The target is a DUF559 domain-containing protein from a Gemmatimonadota bacterium. Its binding site spans an exposed strand, a neighbouring helical surface and several loops, and the binder is a 70-residue miniprotein built from a helix and four strands. All structures and effects described here come from computational predictions assessed at the interface, not from measurements.

Target sequence: MPSCHATFRSLRRGSGLERRGPTQEFRAMDPLRHPTSAQRFAIARQLRRATTPAERHAWSLLRNRGVLGLKFRRQHVLHGFIVDFYCAGERLIVELEGDAHDGSDRQAYDAARAAFLKAAGYRVVRIRNRDVARERLAALLREALRRPPPVDCL

Starting binder: QTLEEKIEEALEEVEKILDPKDPFPQFFMFKLKGKTFFLLLNRKGNTYKGALFEEDPNGEPVLVLVLEIQ

This is the structural model for those sequences.
């Protein structure tokens, strides 16, 4: 497995870093950069998950070690995210995805969220709501378990 | 000005606008020298842990930098 390739940087508030004029490229991206937008996606995701038919269906398959003998918990908190299903013994997360085209900002947030959790050393399996079925889950989970969990780079 | 220097400037701007009272996680997108970057910051105890990703040609985030805000 490749090691972590990222460099580490520590930022302190009040570190003495003076404002430098932002680059023209940085300023052009401001409309997509609001923290409020990211928080709204995260909050909406958290509020939606508890009772959807897809969540209930997936849980009916995963509960009681029903797929590959793995012990899952629902709505588990990791690194400030509430993940749909979590198996601690395999550092394995299963996330349900809706069917709607949610726009590029939501897709970017979801990709960054998954990448963050992978960088934290978790296997992340994403499955569309419509694809939830015992055989499909078993196949995806078996594939995710073929390799060790990613290296924790955080 | 190098890409690394532009990244440093972008991180300085994030530090200036970061409000610890805002809910986490916080997510920033910016474009530097034609490349798209994602920054995701989350809480870890009394500090904040972040990961900077560069979008590859397939649109996948690739980890570039791990950072911590004290």
């Amino acid at each position: 497995m490749p090691s972590c390739h990222a460099t580490f940087r520590s930022l302190r508030r009040g570190s003495g870093l003076e404002r430098r004029g932002p680059t023209q490229e940085f300023r052009a991206m401001d409309p997509l950069r609001h923290p409020t937008s990211a928080q709204r996606f995260a909050i909406a995701r958290q509020l939606r998950r508890a009772t959807t038919p897809a969540e209930r269906h997936a849980w009916s398959l995963l509960r009681n070690r029903g797929v590959l003998g793995l012990k899952f918990r629902r709505q588990h908190v990791l690194h400030g995210f509430i993940v749909d299903f979590y198996c601690a013994g395999e550092r394995l997360i299963v996330e349900l995805e809706g069917d709607a085209h949610d726009g590029s900002d939501r897709q970017a947030y979801d990709a960054a969220r998954a990448a963050f959790l992978k960088a934290a050393g978790y296997r992340v399996v994403r499955i569309r709501n419509r694809d939830v079925a015992r055989e499909r889950l078993a196949a995806l989970l078996r594939e995710a378990l073929r390799r060790p969990p990613p290296v924790d780079c955080l | 000005q190098t890409l690394e220097e532009k990244i440093e400037e972008a991180l300085e701007e994030v530090e200036k606008i970061l409000d610890p009272k805002d809910p986490f996680p916080q997510f920033f997108m910016f474009k530097l020298k034609g490349k798209t970057f994602f920054l995701l910051l989350n809480r870890k105890g009394n500090t904040y842990k972040g990961a900077l990703f560069e979008e590859d040609p397939n649109g996948e985030p690739v980890l570039v930098l791990v950072l911590e805000i004290q």

Every change is made to the binder, and each candidate is compared with the running best, initially the starting design.

## Candidate 1: three strands

True or false: Gln26→His, Asn42→Arg and Val66→Arg together weaken predicted binding. False: it strengthens, and this candidate becomes the running best.

Arg66 keeps valine's backbone pairing with the target's Thr7 and Arg9, while adding hydrogen bonds to the backbone of Ala6 and Cys153, as suits a long hydrogen-bond donor. Arg42, like asparagine, hydrogen-bonds to target His79 and lies against Phe116. His26 gives up target Pro35 and only grazes Gln39. No single change can be given the credit.

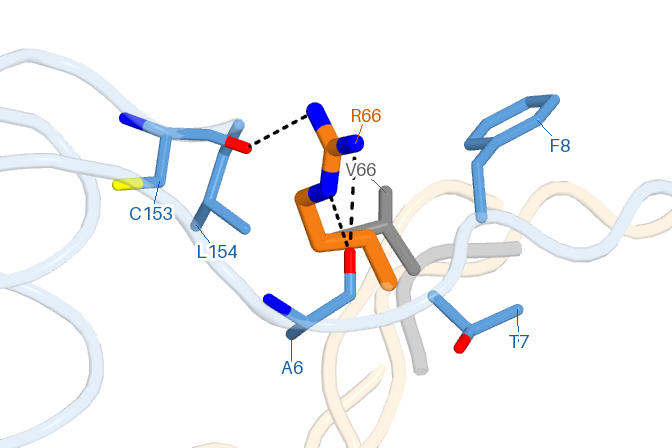
Val66→Arg beside target Thr7, Phe8, Cys153 and Leu154, with the old side chain gray, the new one orange and target residues blue. Only one of the repeated predictions is pictured each time, with dashes for its possible hydrogen bonds; only those that persist from model to model count as bonds in the text.

## Candidate 2: the first strand

If the running best acquires Phe28→Tyr, which way does predicted binding move? Downward, so Phe28 stays.

Both rings rest against the target's Pro35, and the contacts do not explain the loss. Possibly the added hydroxyl sheds water without finding a partner.

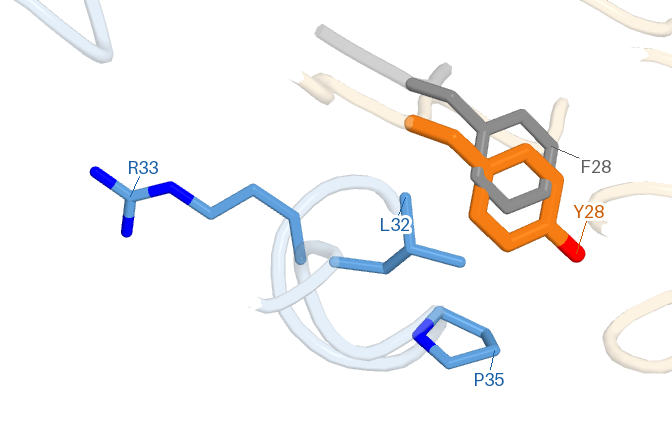
Phe28→Tyr near target Leu32, Arg33 and Pro35.

## Candidate 3: a loop and its strand

Is the variant with Pro23→Tyr, Pro25→Tyr and Phe27→Ile predicted to be the better binder? No, it is predicted to be far worse and is dropped.

Ile27 keeps the target's Tyr109 and Ala112 but loses Ala38 and Ala108, which the larger ring reached. Tyr25 adds target Phe116 to proline's contacts, while position 23 remains marginal. The binder shifts, perhaps because of the smaller side chain at 27 or the loss of loop-stiffening prolines.

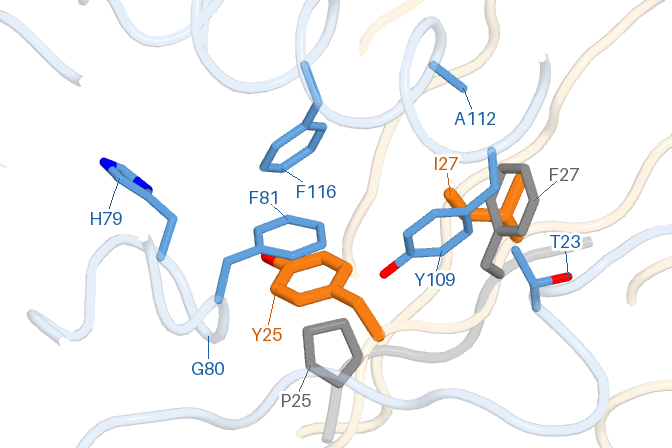
Phe27→Ile and Pro25→Tyr near target Phe81, Tyr109, Ala112 and Phe116, with the old binder laid onto the new pose.

## Candidate 4: the second strand

What is the predicted verdict on Leu40→Phe: tighter, looser or the same? Tighter, making this the running best.

Leucine already sits against the target's Phe81, Ala112 and Phe116. Phenylalanine keeps these and extends to Tyr109 and Arg113, probably filling this aromatic patch more completely. The binder also resettles: its Phe53 reaches target Ala119 and its Glu12 forms a salt bridge with target Arg19, although its Arg42 loses the hydrogen bond to His79.

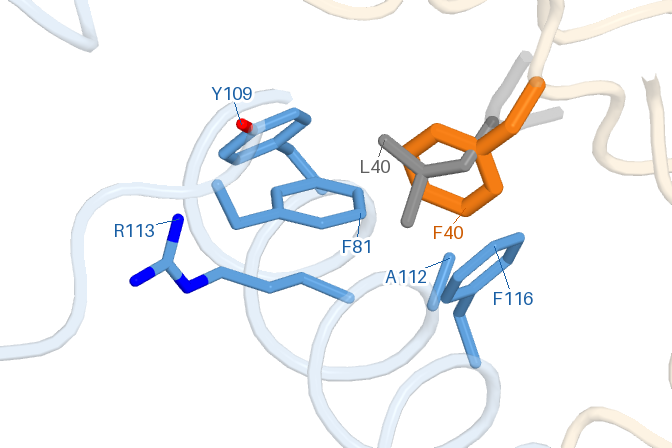
Leu40→Phe among target Phe81, Tyr109, Ala112, Arg113 and Phe116.

## Candidate 5: two phenylalanines

True or false: Phe28→Leu with Phe40→Thr would boost predicted affinity. False; it falls sharply, and neither change is kept.

The prediction cannot place this binder reliably. Beforehand, Phe28 touches the target's Phe26, and Phe40 fills the patch around Phe81 and Phe116. Small, polar threonine would plausibly leave that patch unfilled, though Leu28 may share the blame.

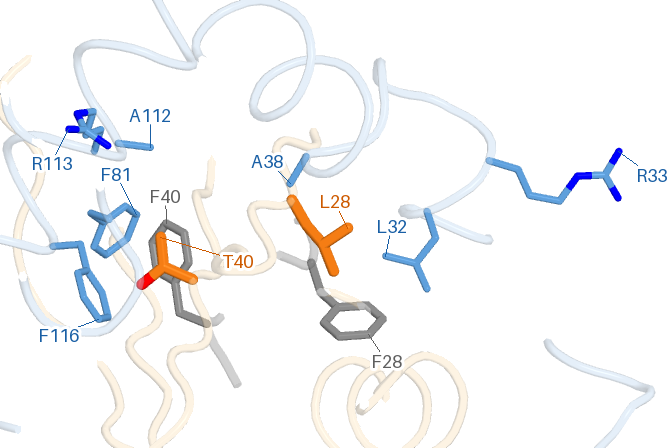
Phe40→Thr and Phe28→Leu, shown with target Leu32, Arg33, Phe81 and Phe116.

## Candidate 6: helix and third strand

True or false: Glu5→Gln with Thr47→Gly weakens predicted binding. False; it barely shifts, and the running best stands.

Neither original residue holds a steady contact with the target. Gln5 makes none either, and Gly47 only brushes target Arg13, so there seems little to gain or lose.

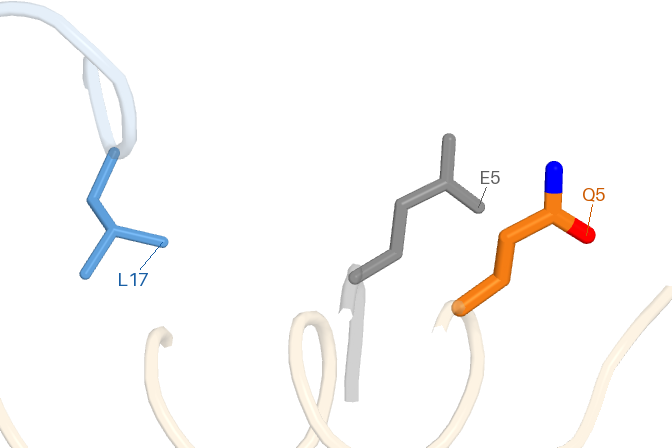
Glu5→Gln near target Leu17.

## Candidate 7: two charged residues

Suppose the running best acquires Glu15→Asp and Lys31→Val: where does predicted binding go? Steeply downward, so both are discarded.

Glu15 forms a salt bridge with the target's Arg13, whereas Asp15, equally charged but shorter, has no steady contact. Position 31 trades target Met29 for Arg12 as the binder adopts a different pose. Lost reach at 15 is a plausible cause, but it is not tested alone.

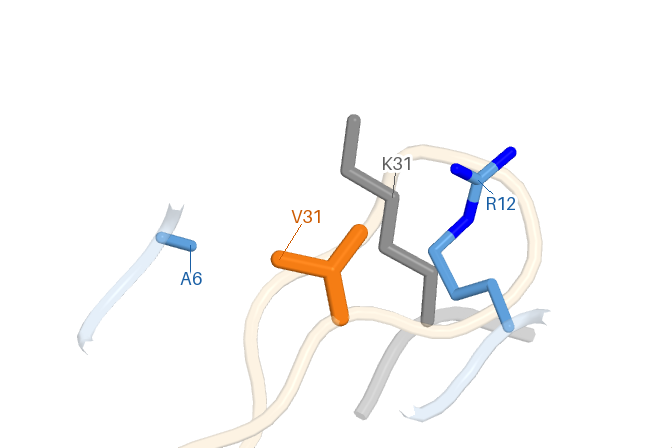
Lys31→Val near target Ala6 and Arg12, with the old binder laid onto the new pose.

## Candidate 8: the fourth strand

Is the variant with Arg66→Phe and Ile69→Asp predicted to bind better? No, far worse, and it is set aside.

Phe66 finds the target's Cys4 and Ala119, but its backbone now pairs with Ala6 instead of Thr7 and Arg9. Asp69 loses isoleucine's contacts with target Leu11 and Arg13. The shifted pose suggests disrupted strand pairing, whether from the bulky ring or from aspartate, a poor strand former.

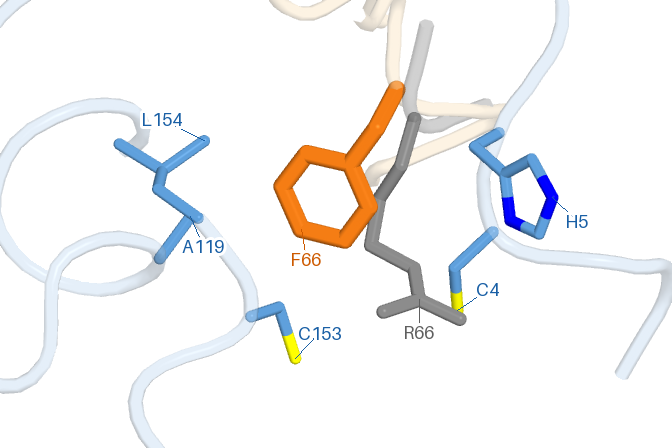
Arg66→Phe near target Cys4, Ala119, Cys153 and Leu154, with the old binder laid onto the new pose.

## Candidate 9: along the helix

Do Glu8→Asp and Glu13→Met give tighter, looser or the same predicted binding? About the same, so the running best is unchanged.

Asp8 stays against the target's Leu17. Met13 replaces glancing contacts with a nonpolar one to target Phe26, but the binder's Phe30 loses that same partner, which may cancel any benefit.

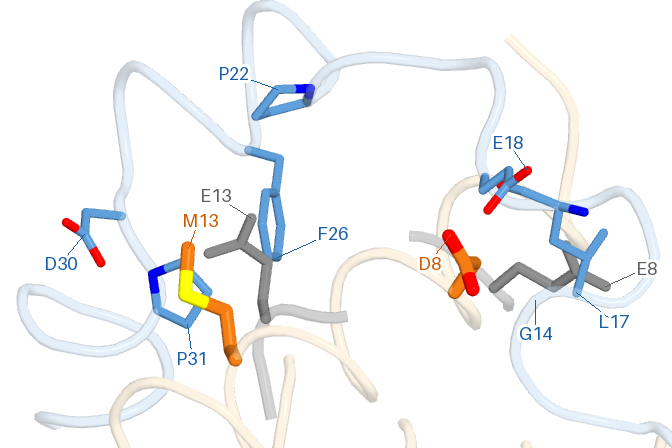
Glu8→Asp and Glu13→Met near target Leu17, Pro22 and Phe26.

## Candidate 10: helix and loop

True or false: Ala10→Ser with Asn46→Phe would raise predicted affinity. False; it drops heavily, and the candidate is rejected.

No reliable bound arrangement emerges. Ala10 only skims the target's Phe26, and Asn46 makes a backbone hydrogen bond to target Arg13, so the contacts explain little. The binder's own shape may suffer, since alanine favors helices and asparagine often supports turns.

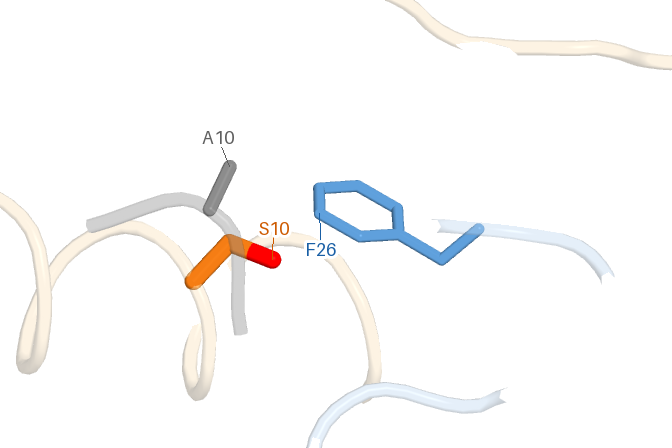
Ala10→Ser near target Phe26, with the variant laid onto the earlier design's pose.

## Candidate 11: the chain's end

True or false: Gln70→Leu makes for a weaker predicted binder. False; predicted binding hardly moves, and Gln70 stays.

Both residues hydrogen-bond to the target's Leu11 and Arg13 through their backbone, which probably explains why the side chain matters so little.

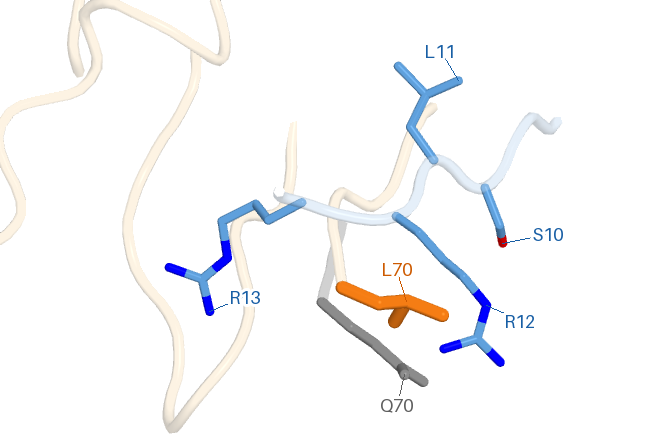
Gln70→Leu beside target Ser10, Leu11, Arg12 and Arg13.

## Candidate 12: loop and second strand

If the running best takes on Pro23→Ala and Phe38→Leu, which way does predicted binding move? Far downward, so neither is retained.

Leu38 still touches the target's Ala112, and position 23 stays peripheral, grazing target Gln39 instead of Gly80. Yet the binder shifts: its Phe24 loses target Gln39 and Ala42, and its Phe53 loses Ala119. The proline or the ring may help hold neighbouring residues in place.

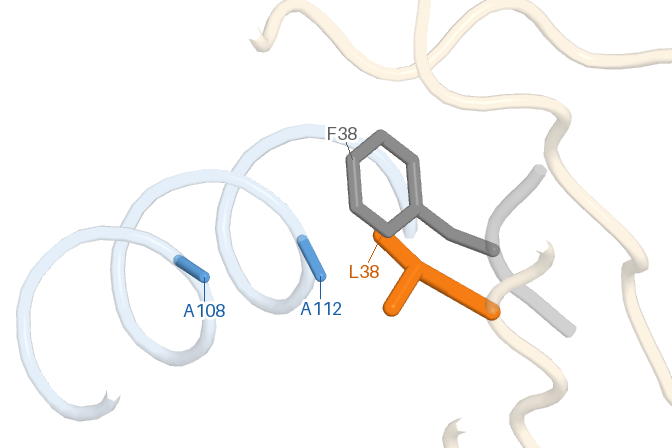
Phe38→Leu near target Ala108 and Ala112.

## Candidate 13: helix and first strand

Is the variant with Glu9→Arg and Phe27→Leu predicted to be the better binder? No, it is predicted to be much worse and is not carried forward.

Leu27 keeps the target's Tyr109 and Ala112, and Arg9 leans on target Phe26, which glutamate only skirts. The pose shifts nonetheless. As in candidate 3, an aliphatic residue at 27 accompanies a large loss, but reversing the charge at 9 near an arginine-rich target could also contribute.

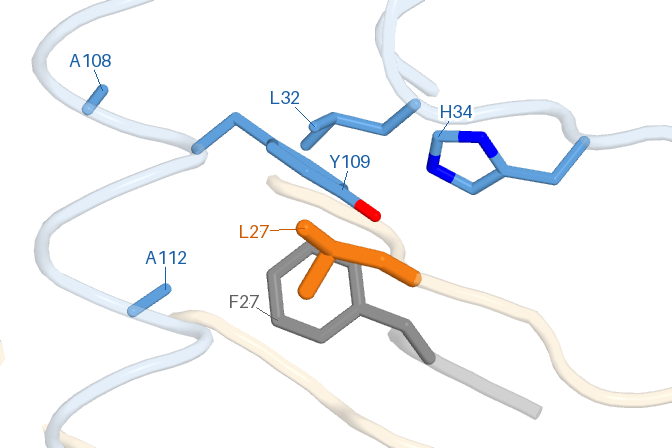
Phe27→Leu near target Leu32, His34, Tyr109 and Ala112.

## Candidate 14: serine and lysine

What is the predicted verdict on Glu8→Ser with Phe38→Lys: tighter, looser or the same? Much looser, so the running best stands.

Ser8 exchanges contact with the target's Leu17 for a hydrogen bond to Arg9. Lys38 still meets target Ala112, but brings a charge to a nonpolar spot. That mismatch is a likely cost, though it cannot be separated from the loss of Glu8.

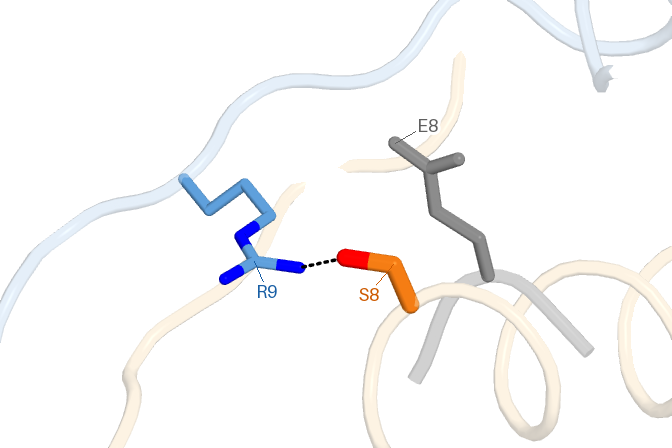
Glu8→Ser beside target Arg9, with the old binder laid onto the new pose.

## Candidate 15: methionine and tyrosine

True or false: Pro25→Met with Phe38→Tyr would boost predicted affinity. True, it rises, and this candidate becomes the running best.

Unlike proline, methionine has a backbone NH to donate, and Met25 forms a backbone hydrogen bond with the target's Gly80. It keeps target Phe81 and reaches Phe116 too. Tyr38 preserves a ring against target Ala112, while the binder's Phe24 moves from target Gln39 and Ala42 to Gln46. The new contacts point toward Met25, but neither change is tested alone.

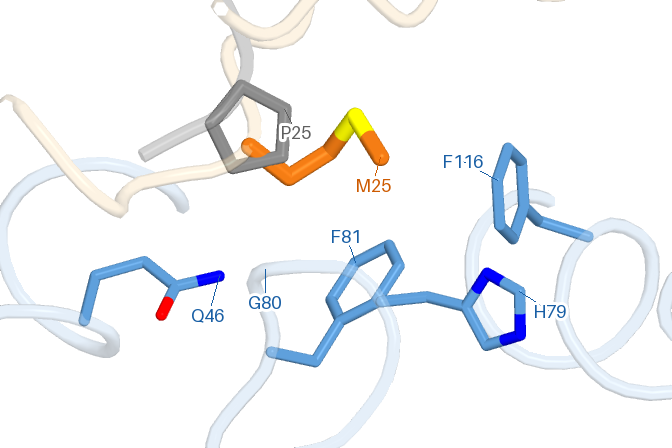
Pro25→Met near target Gln46, Gly80, Phe81 and Phe116.

## Candidate 16: position 66

True or false: Arg66→Ile weakens predicted binding. False; it stays about level, and Arg66 remains.

Isoleucine loses the hydrogen bond to the target's Cys153 but keeps the backbone pairing with Thr7 and Arg9 and the contacts with Phe8 and Leu154. This suggests that pairing and packing matter more here than arginine's charged tip.

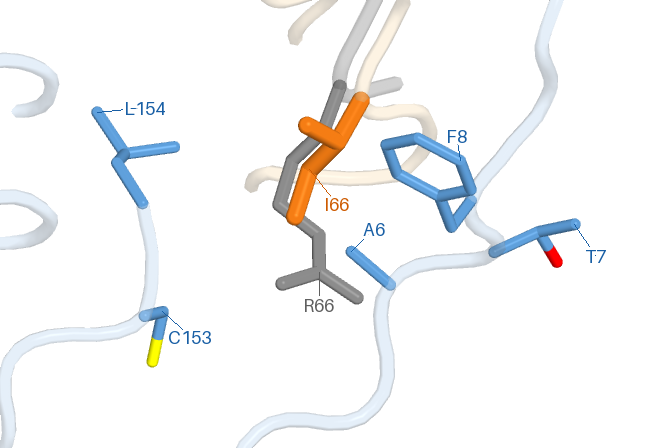
Arg66→Ile beside target Ala6, Thr7, Phe8, Cys153 and Leu154.

## Candidate 17: position 65

If the running best acquires Leu65→Glu, where does predicted binding go? Probably nowhere; it stays flat, and Leu65 is kept.

Leucine lies against the target's Thr7 and Arg9. Glutamate hydrogen-bonds to the former and forms a salt bridge with the latter, but the binder's Glu4 loses its own bridge to Arg9. One acid appears simply to replace another.

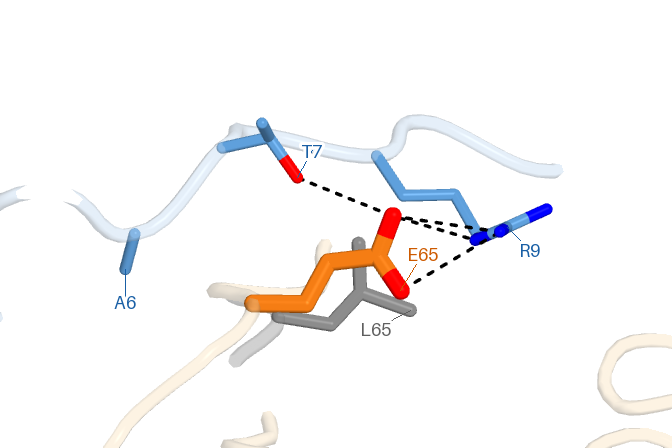
Leu65→Glu beside target Ala6, Thr7 and Arg9.

## What this target wants

The overall best is candidate 15, carrying Pro25→Met, Gln26→His, Phe38→Tyr, Leu40→Phe, Asn42→Arg and Val66→Arg. It is predicted to bind far better than the start, with a confidently modelled interface.

Final binder: QTLEEKIEEALEEVEKILDPKDPFMHFFMFKLKGKTFYLFLRRKGNTYKGALFEEDPNGEPVLVLRLEIQ

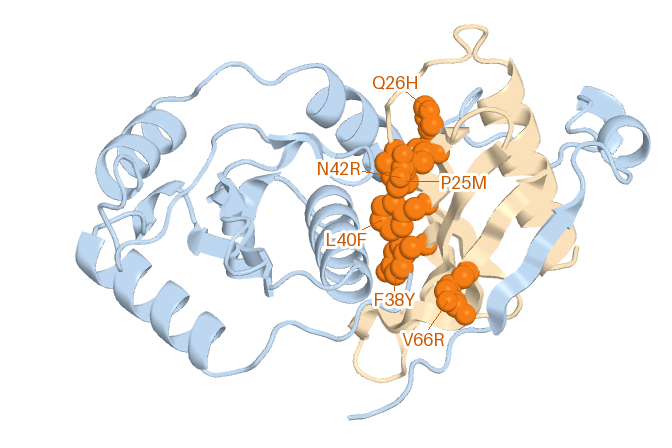
The whole final complex, with the target pale blue, the binder pale orange and side chains that differ from the start as orange spheres.

The predictions favor a binder strand whose positions 64, 66, 68 and 70 pair by backbone with the target's Thr7 to Arg13. Side chains there have some latitude: arginine or isoleucine at 66, leucine or glutamate at 65, glutamine or leucine at 70.

They also favor large nonpolar residues over the target's Phe81, Tyr109, Ala112 and Phe116. Binder Phe40 has the clearest support, alongside Phe53. Phe27, an aromatic ring at 38 and Met25 look useful too, though their evidence comes from combined changes. At 28, phenylalanine is preferred to tyrosine.

Binder glutamates at 4, 5 and 15 complement the target's Arg9, Arg20 and Arg13, but an added salt bridge need not improve predicted binding. The predictions argue against shrinking the central aromatics, putting polar or charged residues in their place, shortening Glu15 or disturbing the strand pairing, with the caution that each of these was tried only alongside other changes.